Tuning a minibinder against a Dysgonomonas sigma factor domain protein

The target is an RNA polymerase sigma factor 70 region 4 type 2 domain-containing protein from Dysgonomonas.

Target sequence: MRDPIDNFVDDSSLWKSFLAGNDIAFTHIYKKYVQTLFHYGMQFSSDRELVKDCIQDIFISLYDNKEKIGFTDNIKFYLFRILKNHLINTLKRHQTHIAFIDSQEKQVETYTEDTAETLLIDMEVDMSVKATVDNVMSLLTTRQREIIYYRFVENMSIDEISILTEMNYQSVANVIQRSLKKIRSFYKKSE

Starting binder sequence: MIKLTRNELIMIFKYPFLMLYVVLKDLGLDEEMIEKLEKDVKKFARELEKNGVLEFEDVAKYFQ

A model of the two together, with the target as the first chain:
């Protein structure tokens, strides 16, 4: 069934409608971004319930404070920023190390039986491809992986990344270049 | 064959496999690996779509 909110073709119109009190627009923002936000939050913590609670908290705050919230034309960036800030504060209260989780700790090969809401999916994984992925990811520091993720997967600008990481523009650009240089060097050695 | 939770599939798709695919395409490196990664990422995305986790169209932009 096609989602009737597909008529909100850009973030600006969706955001303005939400700020004007349109609850359908709010529901669409939630539905559009909740999985992306969950995936993003899980980069900082393996505690699924903590990440879910933080996402719930920011959407409750967003709804309750819509009259105080300014314009944005990039809802994803806005939500990433407020979720990251909330996650950091929450993790500090729990005395948890604050770092982008090492992708090696996400065990693709691990069999798990999770809650009833989790479905076990049998997938064929090309083990030579996975080994290469793991090797390349292990070359990057946690900070390098975070910044590459923002730049290439979430398509954030260097200016947006600078705000999220509290780094200046040149520092972000330098981290990107160093990360890409490491990846290039890996493939040069493999020749 | 291995069993993966829905969250593990999301993490594979969004973080390590997709990230390396996009980076290698941008760098123009290792055409063979790019093809293998594309096949794997598409397979992961199709499976996640079948299970209601994502819409394949949300990731189609990475394959152009």
């Amino acid at each position: 069934m096609r989602d009737p909110i597909d008529n909100f073709v850009d973030d600006s119109s969706l955001w303005k409608s939400f700020l004007a009190g349109n609850d359908i627009a709010f529901t669409h923002i939630y539905k559009k971004y909740v999985q992306t936000l969950f995936h993003y939050g899980m980069q900082f913590s393996s505690d699924r319930e903590l990440v879910k609670d933080c996402i719930q908290d920011i959407f409750i705050s967003l709804y309750d404070n819509k009259e105080k919230i300014g314009f944005t034309d990039n809802i994803k960036f806005y939500l990433f920023r407020i979720l990251k800030n909330h996650l950091i504060n929450t993790l500090k209260r729990h005395q948890t190390h604050i770092a982008f989780i090492d992708s090696q700790e996400k065990q693709v090969e691990t069999y798990t039986e999770d809650t009833a809401e989790t479905l076990l999916i049998d997938m064929e994984v090309d083990m030579s491809v996975k080994a290469t992925v793991d090797n390349v990811m292990s070359l990057l520091t946690t900070r390098q992986r975070e910044i590459i993720y923002y730049r290439f997967v979430e398509n954030m600008s260097i200016d947006e990344i600078s705000i999220l990481t509290e780094m200046n523009y040149q520092s972000v650009a330098n981290v990107i270049q160093r990360s890409l240089k490491k990846i290039r060097s890996f493939y040069k050695k493999s020749e | 064959m291995i069993k993966l939770t829905r969250n593990e599939l999301i993490m594979i798709f969004k973080y390590p496999f997709l990230m390396l695919y996009v980076v290698l395409k941008d760098l123009g490196l290792d055409e063979e690996m790019i093809e293998k990664l594309e096949k794997d990422v598409k397979k992961f995305a199709r499976e996640l779509e079948k299970n209601g986790v994502l819409e394949f169209e949300d990731v189609a932009k990475y394959f152009q």

Every structure and binding outcome here is predicted by computation, not measured.

Trial 1. Does K14D/M19Q favour or disfavour binding? Result: It strongly disfavours predicted binding. In the binder's first helix, Lys14 rests against target His39, while Met19 sits among target Met137, Ile148, Tyr149 and Val153. The variant has no reliable pose. Polar glutamine plausibly suits that greasy patch poorly, though the charge reversal may also matter. The starting design remains the parent sequence.

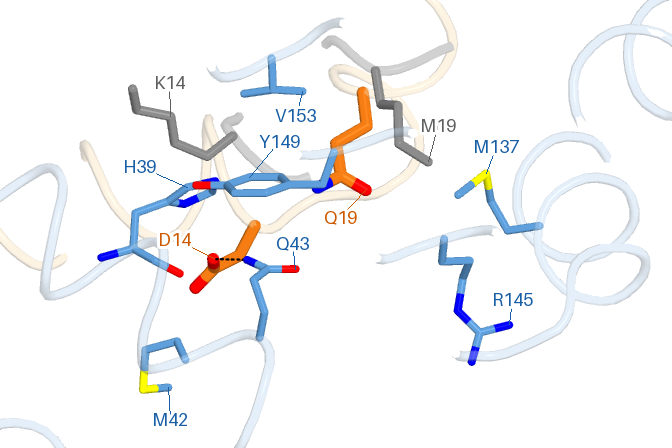
M19Q and K14D, with old side chains gray, new ones orange and target residues blue, including His39, Met137, Tyr149 and Val153. Only one of the repeated predictions is pictured each time, with dashes for its possible hydrogen bonds; the text counts only contacts that most of the models share.

Trial 2. Is L27V/M33I likely to make the binder stickier? Result: No, it is predicted to be less sticky. Binder Leu27 meets target Leu180 and Arg184, and binder Met33 meets target Val129 and Thr132. The variant cannot be placed with confidence and is dropped. Both replacements branch near the backbone, which may cost reach and helix stability.

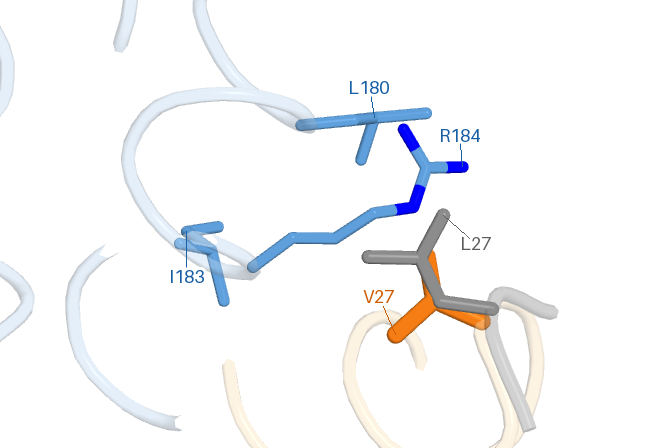
L27V beside target Leu180, Ile183 and Arg184.

Trial 3. Can I order L9D/M33Q without worrying about losing binding? Result: No, predicted binding drops sharply. Binder Leu9 lies against target Ile121, and Met33 against target Val129 and Thr132. No dependable complex emerges, perhaps because charged and polar groups would have to shed water to cover these largely nonpolar surfaces. Neither swap is kept.

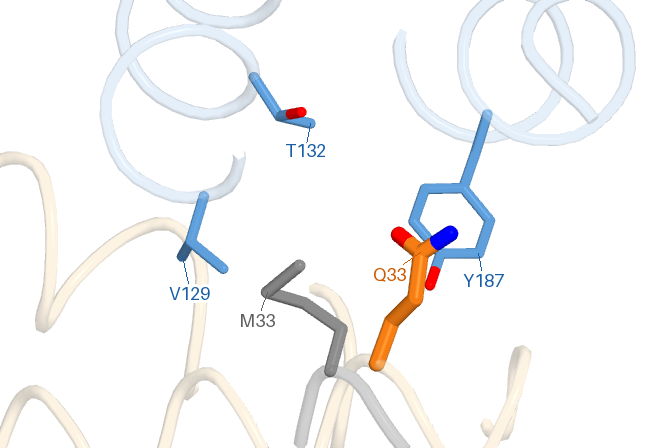
M33Q with target Val129, Thr132 and Tyr187.

Trial 4. Which direction does binding move with I12K/K14P? Result: Nowhere; the prediction stays about flat. Binder Ile12 has no consistent partner, and lysine there only grazes target Tyr111. Proline at binder position 14 gives up the contact with target His39, suggesting that this contact is dispensable. The parent sequence stays.

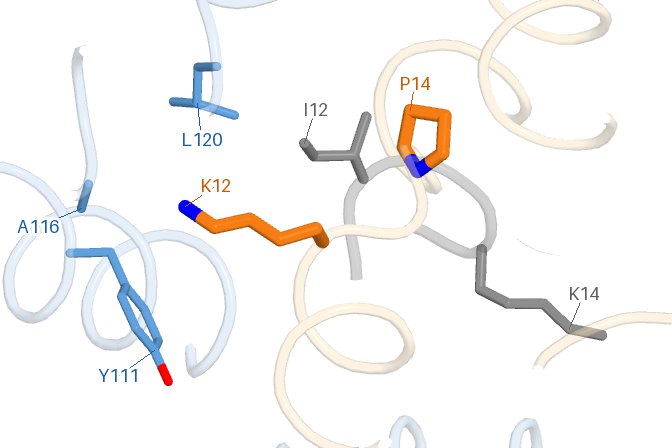
I12K and K14P near target Tyr111, Ala116 and Leu120, with the old binder overlaid on the new pose.

Trial 5. Is E8D/M33I an upgrade over the parent sequence? Result: No, it is a predicted downgrade. Binder position 8 trades faint contacts with target Gln107 and Thr110 for faint ones with Met42 and Ser46. Binder Ile33 loses methionine's hold on target Val129 and Thr132 and just brushes Tyr187. M33I now appears in two rejected pairs, hinting that methionine fits better, although the swap is never tested alone.

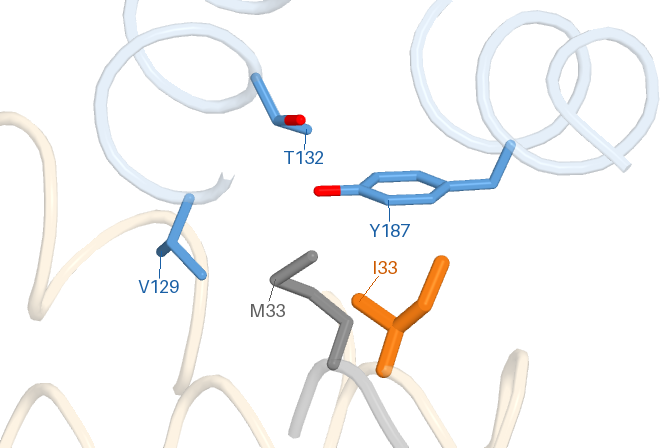
M33I with target Val129, Thr132 and Tyr187.

Trial 6. Is binding preserved, improved or reduced following L4N/L29K? Result: Greatly reduced, by prediction. Leu4, in the binder's strand, forms a backbone hydrogen bond with target Ile121, and Leu29, in a binder loop, leans on target Arg184. The variant finds no convincing pose and is discarded. Asparagine may weaken the strand, and lysine may be repelled by the arginine.

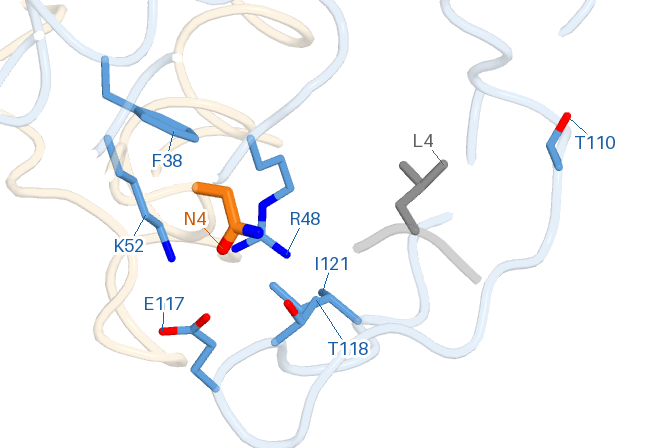
L4N overlaid on the earlier design's pose, with target residues including Glu117, Thr118 and Ile121.

Trial 7. Does D30V/Y62S favour or disfavour binding? Result: It heavily disfavours modelled binding. Binder Asp30 touches target Tyr187 from a loop, while Tyr62, in the binder's second helix, presses against target Val153 and hydrogen bonds to its backbone. Serine is probably too short to do the same, but without a trustworthy pose either swap could be responsible. Both are dropped.

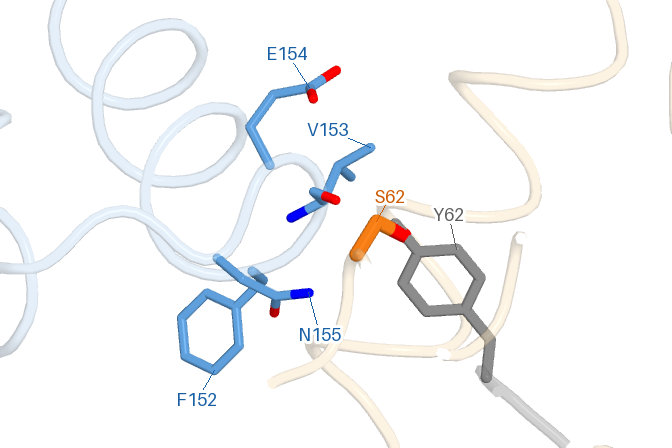
Y62S overlaid on the earlier design's pose, beside target Phe152, Val153, Glu154 and Asn155.

Trial 8. Is I10S/L20F likely to make the binder stickier? Result: No, it is expected to be far less sticky. In the binder's first helix, Ile10 has no regular target partner, whereas Leu20 nestles among target Val133, Val136 and Met137. The variant's placement is uncertain. Phenylalanine may crowd that patch, and serine may destabilise the helix. The parent sequence stands.

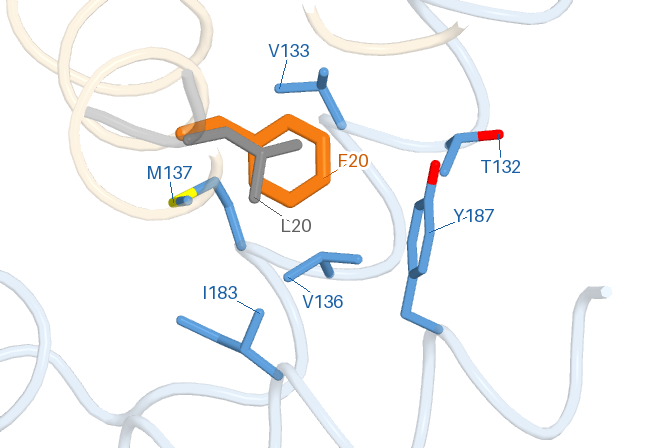
L20F among target residues including Val133, Val136 and Met137.

Trial 9. Can I order I10S/D30L without risking binding? Result: No, computed binding falls steeply. Leucine replaces the binder aspartate beside target Tyr187, no reliable pose remains, and the pair is rejected. Both binder positions also figure in earlier large losses, so Ile10 may support the fold and Asp30 may shape the loop, but their effects cannot be separated.

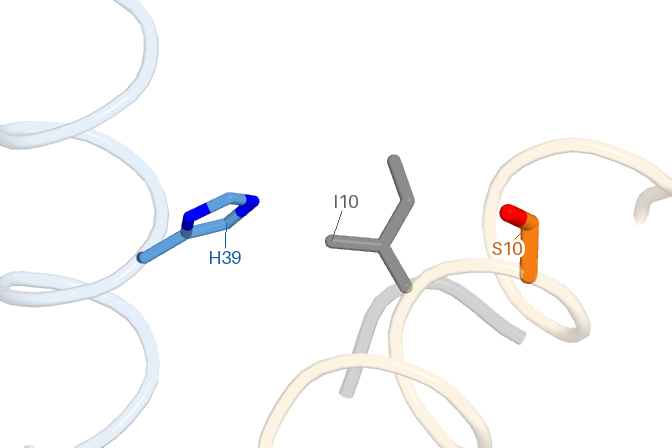
I10S with target His39.

Trial 10. Which direction does binding move with R6A/I12R? Result: Far upward, in the prediction. In the binder's first helix, Arg6 skims target Glu117 and Leu119, and its alanine replacement skims Leu119 and Ile121. Binder Arg12 lightly reaches target Ser103, Glu105 and Lys130, where isoleucine has no lasting contact. Elsewhere, binder Lys3 gains a salt bridge to target Asp122 and binder Phe13 meets target Lys130, while binder Leu37 and Phe44 release target Val129 and Val125, respectively. The faint contacts at the swapped sites do not explain so large a gain; the binder may sit better overall. Both swaps enter the parent sequence.

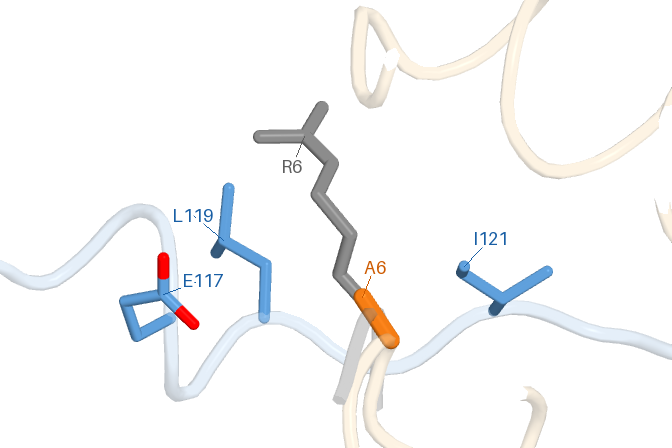
R6A beside target Glu117, Leu119 and Ile121.

Trial 11. Is L4M/D58G an upgrade over the parent sequence? Result: No, it is modelled as a sideways move. Like leucine, binder Met4 hydrogen bonds with target Ile121 and touches Met123. That bond joins two backbones, so it can plausibly survive a similar side chain. Binder position 58 has no persistent target contact either way. Neither swap is carried forward.

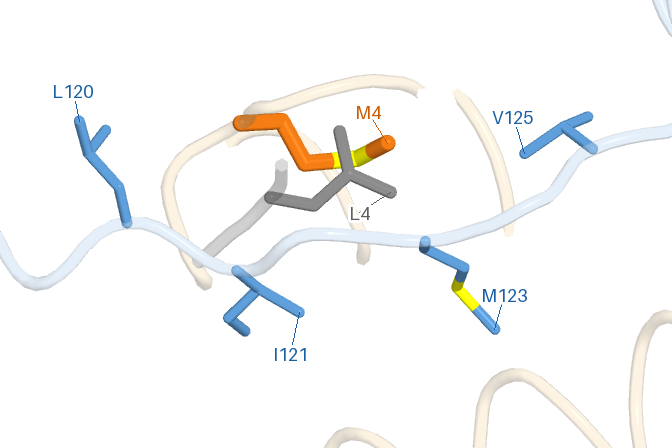
L4M with target Leu120, Ile121, Met123 and Val125.

Trial 12. Is binding preserved, improved or reduced following L20V/F56A? Result: Predicted binding is sharply reduced. Binder Val20 still reaches target Val133, Val136 and Met137, but Ala56 loses the ring's contacts with target Lys31 and Lys32. The binder shifts, breaking Ile2's backbone bond to target Met123 and Lys3's salt bridge to target Asp122. Shrinking two hydrophobic side chains may unseat it, despite some new packing elsewhere. The pair is dropped.

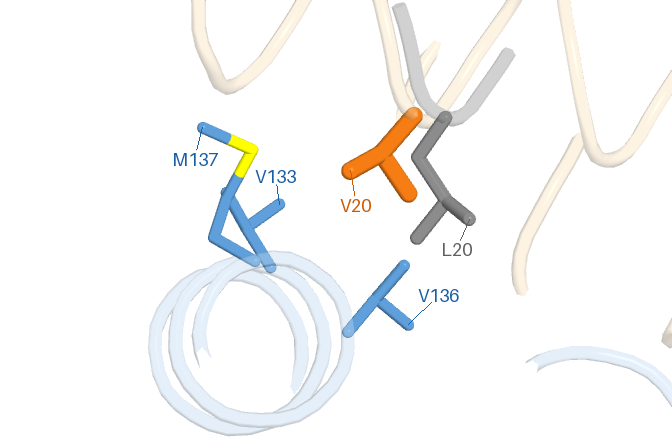
L20V against target Val133, Val136 and Met137.

Trial 13. Does F13W/E47A favour or disfavour binding? Result: It is predicted to do neither. Binder Trp13 keeps phenylalanine's contacts with target Val125 and Lys130 and adds Met127. Binder Ala47 touches target Met123, as glutamate does. There seems to be room for a larger ring and little need for the acid, but the parent sequence is unchanged.

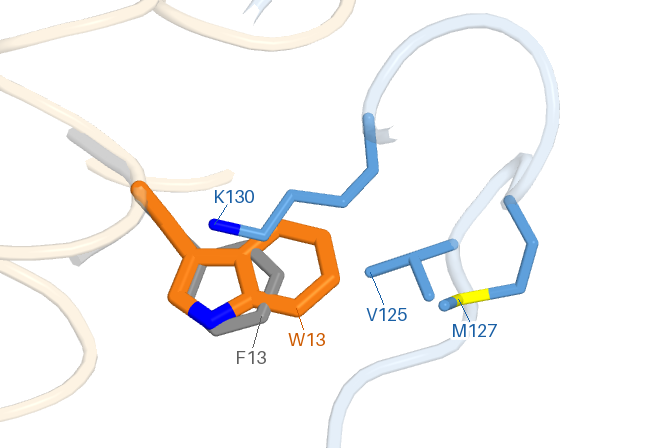
F13W with target Val125, Met127 and Lys130.

Trial 14. Is L4M/V22N likely to make the binder stickier? Result: Yes, it is predicted to be stickier. Asn22, in the binder's first helix, retains valine's contact with target Phe152 and adds a hydrogen bond to its backbone. Binder Met4 keeps the bond to target Ile121 but no longer rests on Met123. Binder Asn7 gains a hydrogen bond to target His39 and Val23 reaches target Leu180, while binder Leu20 leaves target Met137. Since L4M is part of a neutral pair in trial 11, the amide at position 22 is a plausible but unproven cause. Both swaps join the parent sequence.

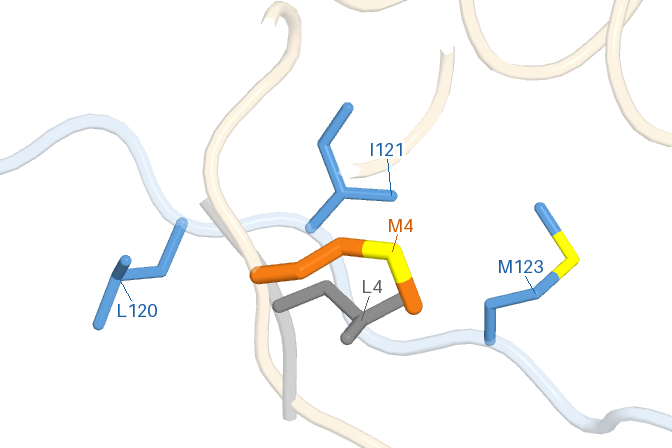
L4M beside target Leu120, Ile121 and Met123.

Trial 15. Can I order Y15G/F44M without worrying about losing binding? Result: No, binding is expected to drop a long way. Binder Tyr15 spans target Gln43, Tyr149 and Val153, whereas glycine scarcely reaches Val153. Binder position 44 still touches target Met123, but the pose moves and the hydrogen bonds to target His39 and Lys130 disappear. Glycine probably leaves a gap and loosens the helix, though F44M may contribute. Neither is kept.

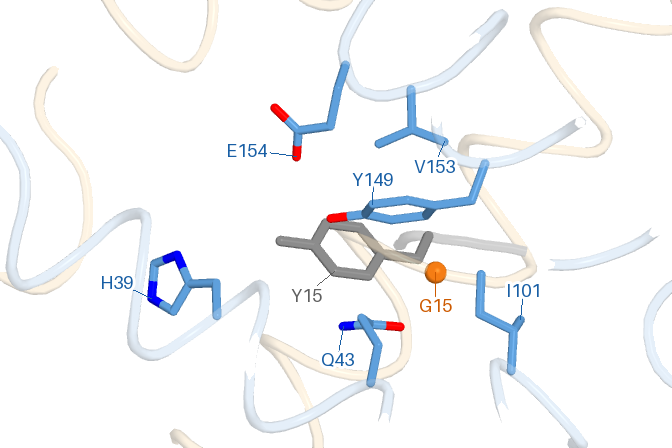
Y15G with target residues including Gln43, Tyr149 and Val153.

Trial 16. Which direction does binding move with K14T/D26Y? Result: Downward, as computed. Binder position 14 has no stable target contact before or after, and Tyr26 adds target Leu180 to aspartate's contact with Phe152. The binder repositions: its Glu8 gains a salt bridge with target Arg48, but its Met1 leaves target Asp122, Met123 and Glu124. The new contacts apparently fail to compensate, and the parent sequence stays.

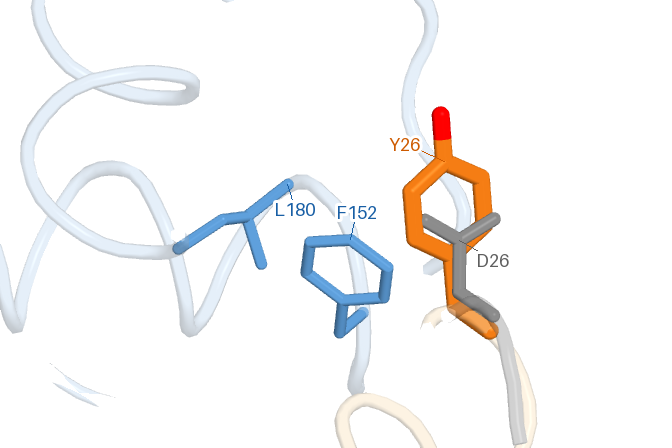
D26Y beside target Phe152 and Leu180.

Trial 17. Is L9I/K14T an upgrade over the parent sequence? Result: No, it is a modelled downgrade. As the pose changes, binder position 9 moves from target Ile121 and Met123 to Ala116 and Leu119. Target His39 loses binder Asn7 and Ile10 and picks up Tyr15. Binder Thr14 again has no steady partner. Threonine might disturb the helix in both rejected K14T pairs, but proline's tolerance in trial 4 argues against so simple an explanation.

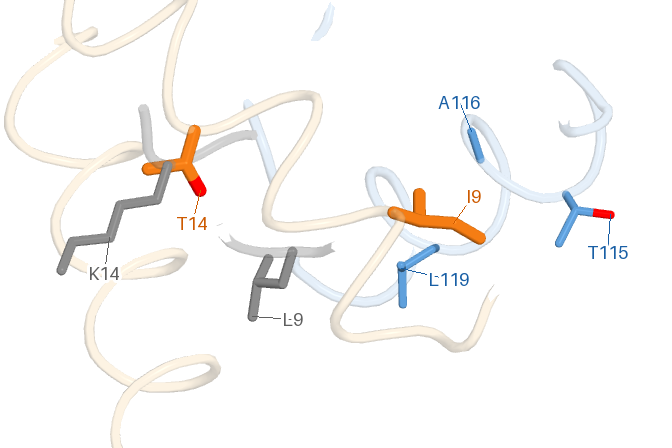
L9I and K14T with target Thr115, Ala116 and Leu119, the old binder overlaid on the new pose.

Trial 18. Is binding preserved, improved or reduced following K43M/F44R? Result: Much reduced, according to the prediction. In the binder's second helix, Lys43 and Phe44 both contact target Met123, and the lysine hydrogen bonds to the backbone of target Glu124. Binder Arg44 takes over that bond and keeps its packing, but Met43 hardly reaches the target, the pose slides, and binder Met1 loses its contacts. Moving the positive charge may disturb the fit around target Met123. The pair is rejected.

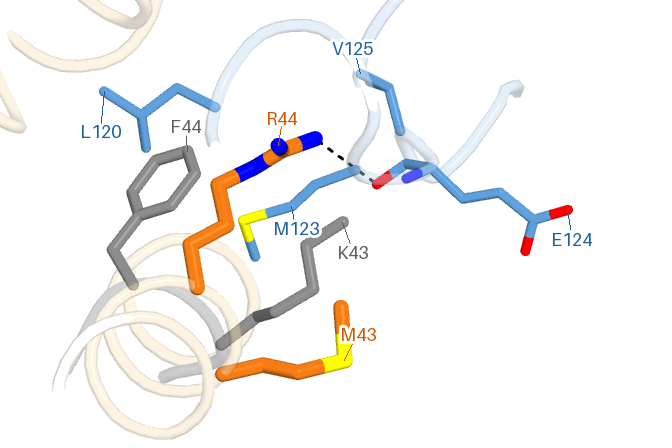
F44R and K43M with target Leu120, Met123, Glu124 and Val125, the old binder overlaid on the new pose.

The best design comes from trial 14 and carries L4M/R6A/I12R/V22N. Its interface is modelled with confidence, and its predicted binding is far better than the starting design's.

Final sequence: MIKMTANELIMRFKYPFLMLYNVLKDLGLDEEMIEKLEKDVKKFARELEKNGVLEFEDVAKYFQ

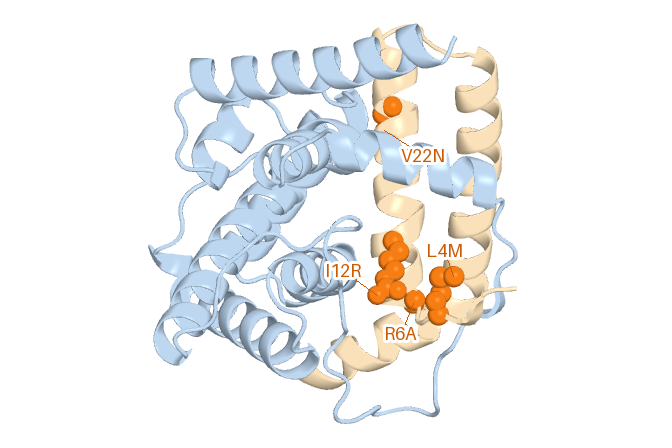
The whole final complex, with the target pale blue, the binder pale orange and side chains that differ from the start as orange spheres.

So what does this target want? The predictions favour a short binder strand whose positions 2 and 4 pair with the backbones of target Met123 and Ile121, with leucine or methionine at position 4. Binder Met1, Leu9, Lys43 and Phe44 surround that same stretch.

Along the binder's first helix, they favour substantial nonpolar and aromatic side chains: Tyr15 and Met19 against target Tyr149 and Val153, Phe17 and Leu20 against target Val133, and Leu27 against target Leu180. Either phenylalanine or tryptophan serves at position 13. They also favour Ala6 with Arg12, and Met4 with an Asn22 that reaches the backbone of target Phe152.

The predictions argue against polar replacements at binder positions 4, 9, 10, 19, 29 and 33, hydrophobic replacements for Asp30, and removing the rings at 15, 44, 56 and 62. Variants that trade a helical leucine or methionine for valine or isoleucine also fare poorly. Because every swap is tested in a pair, these are tendencies rather than single-residue rules.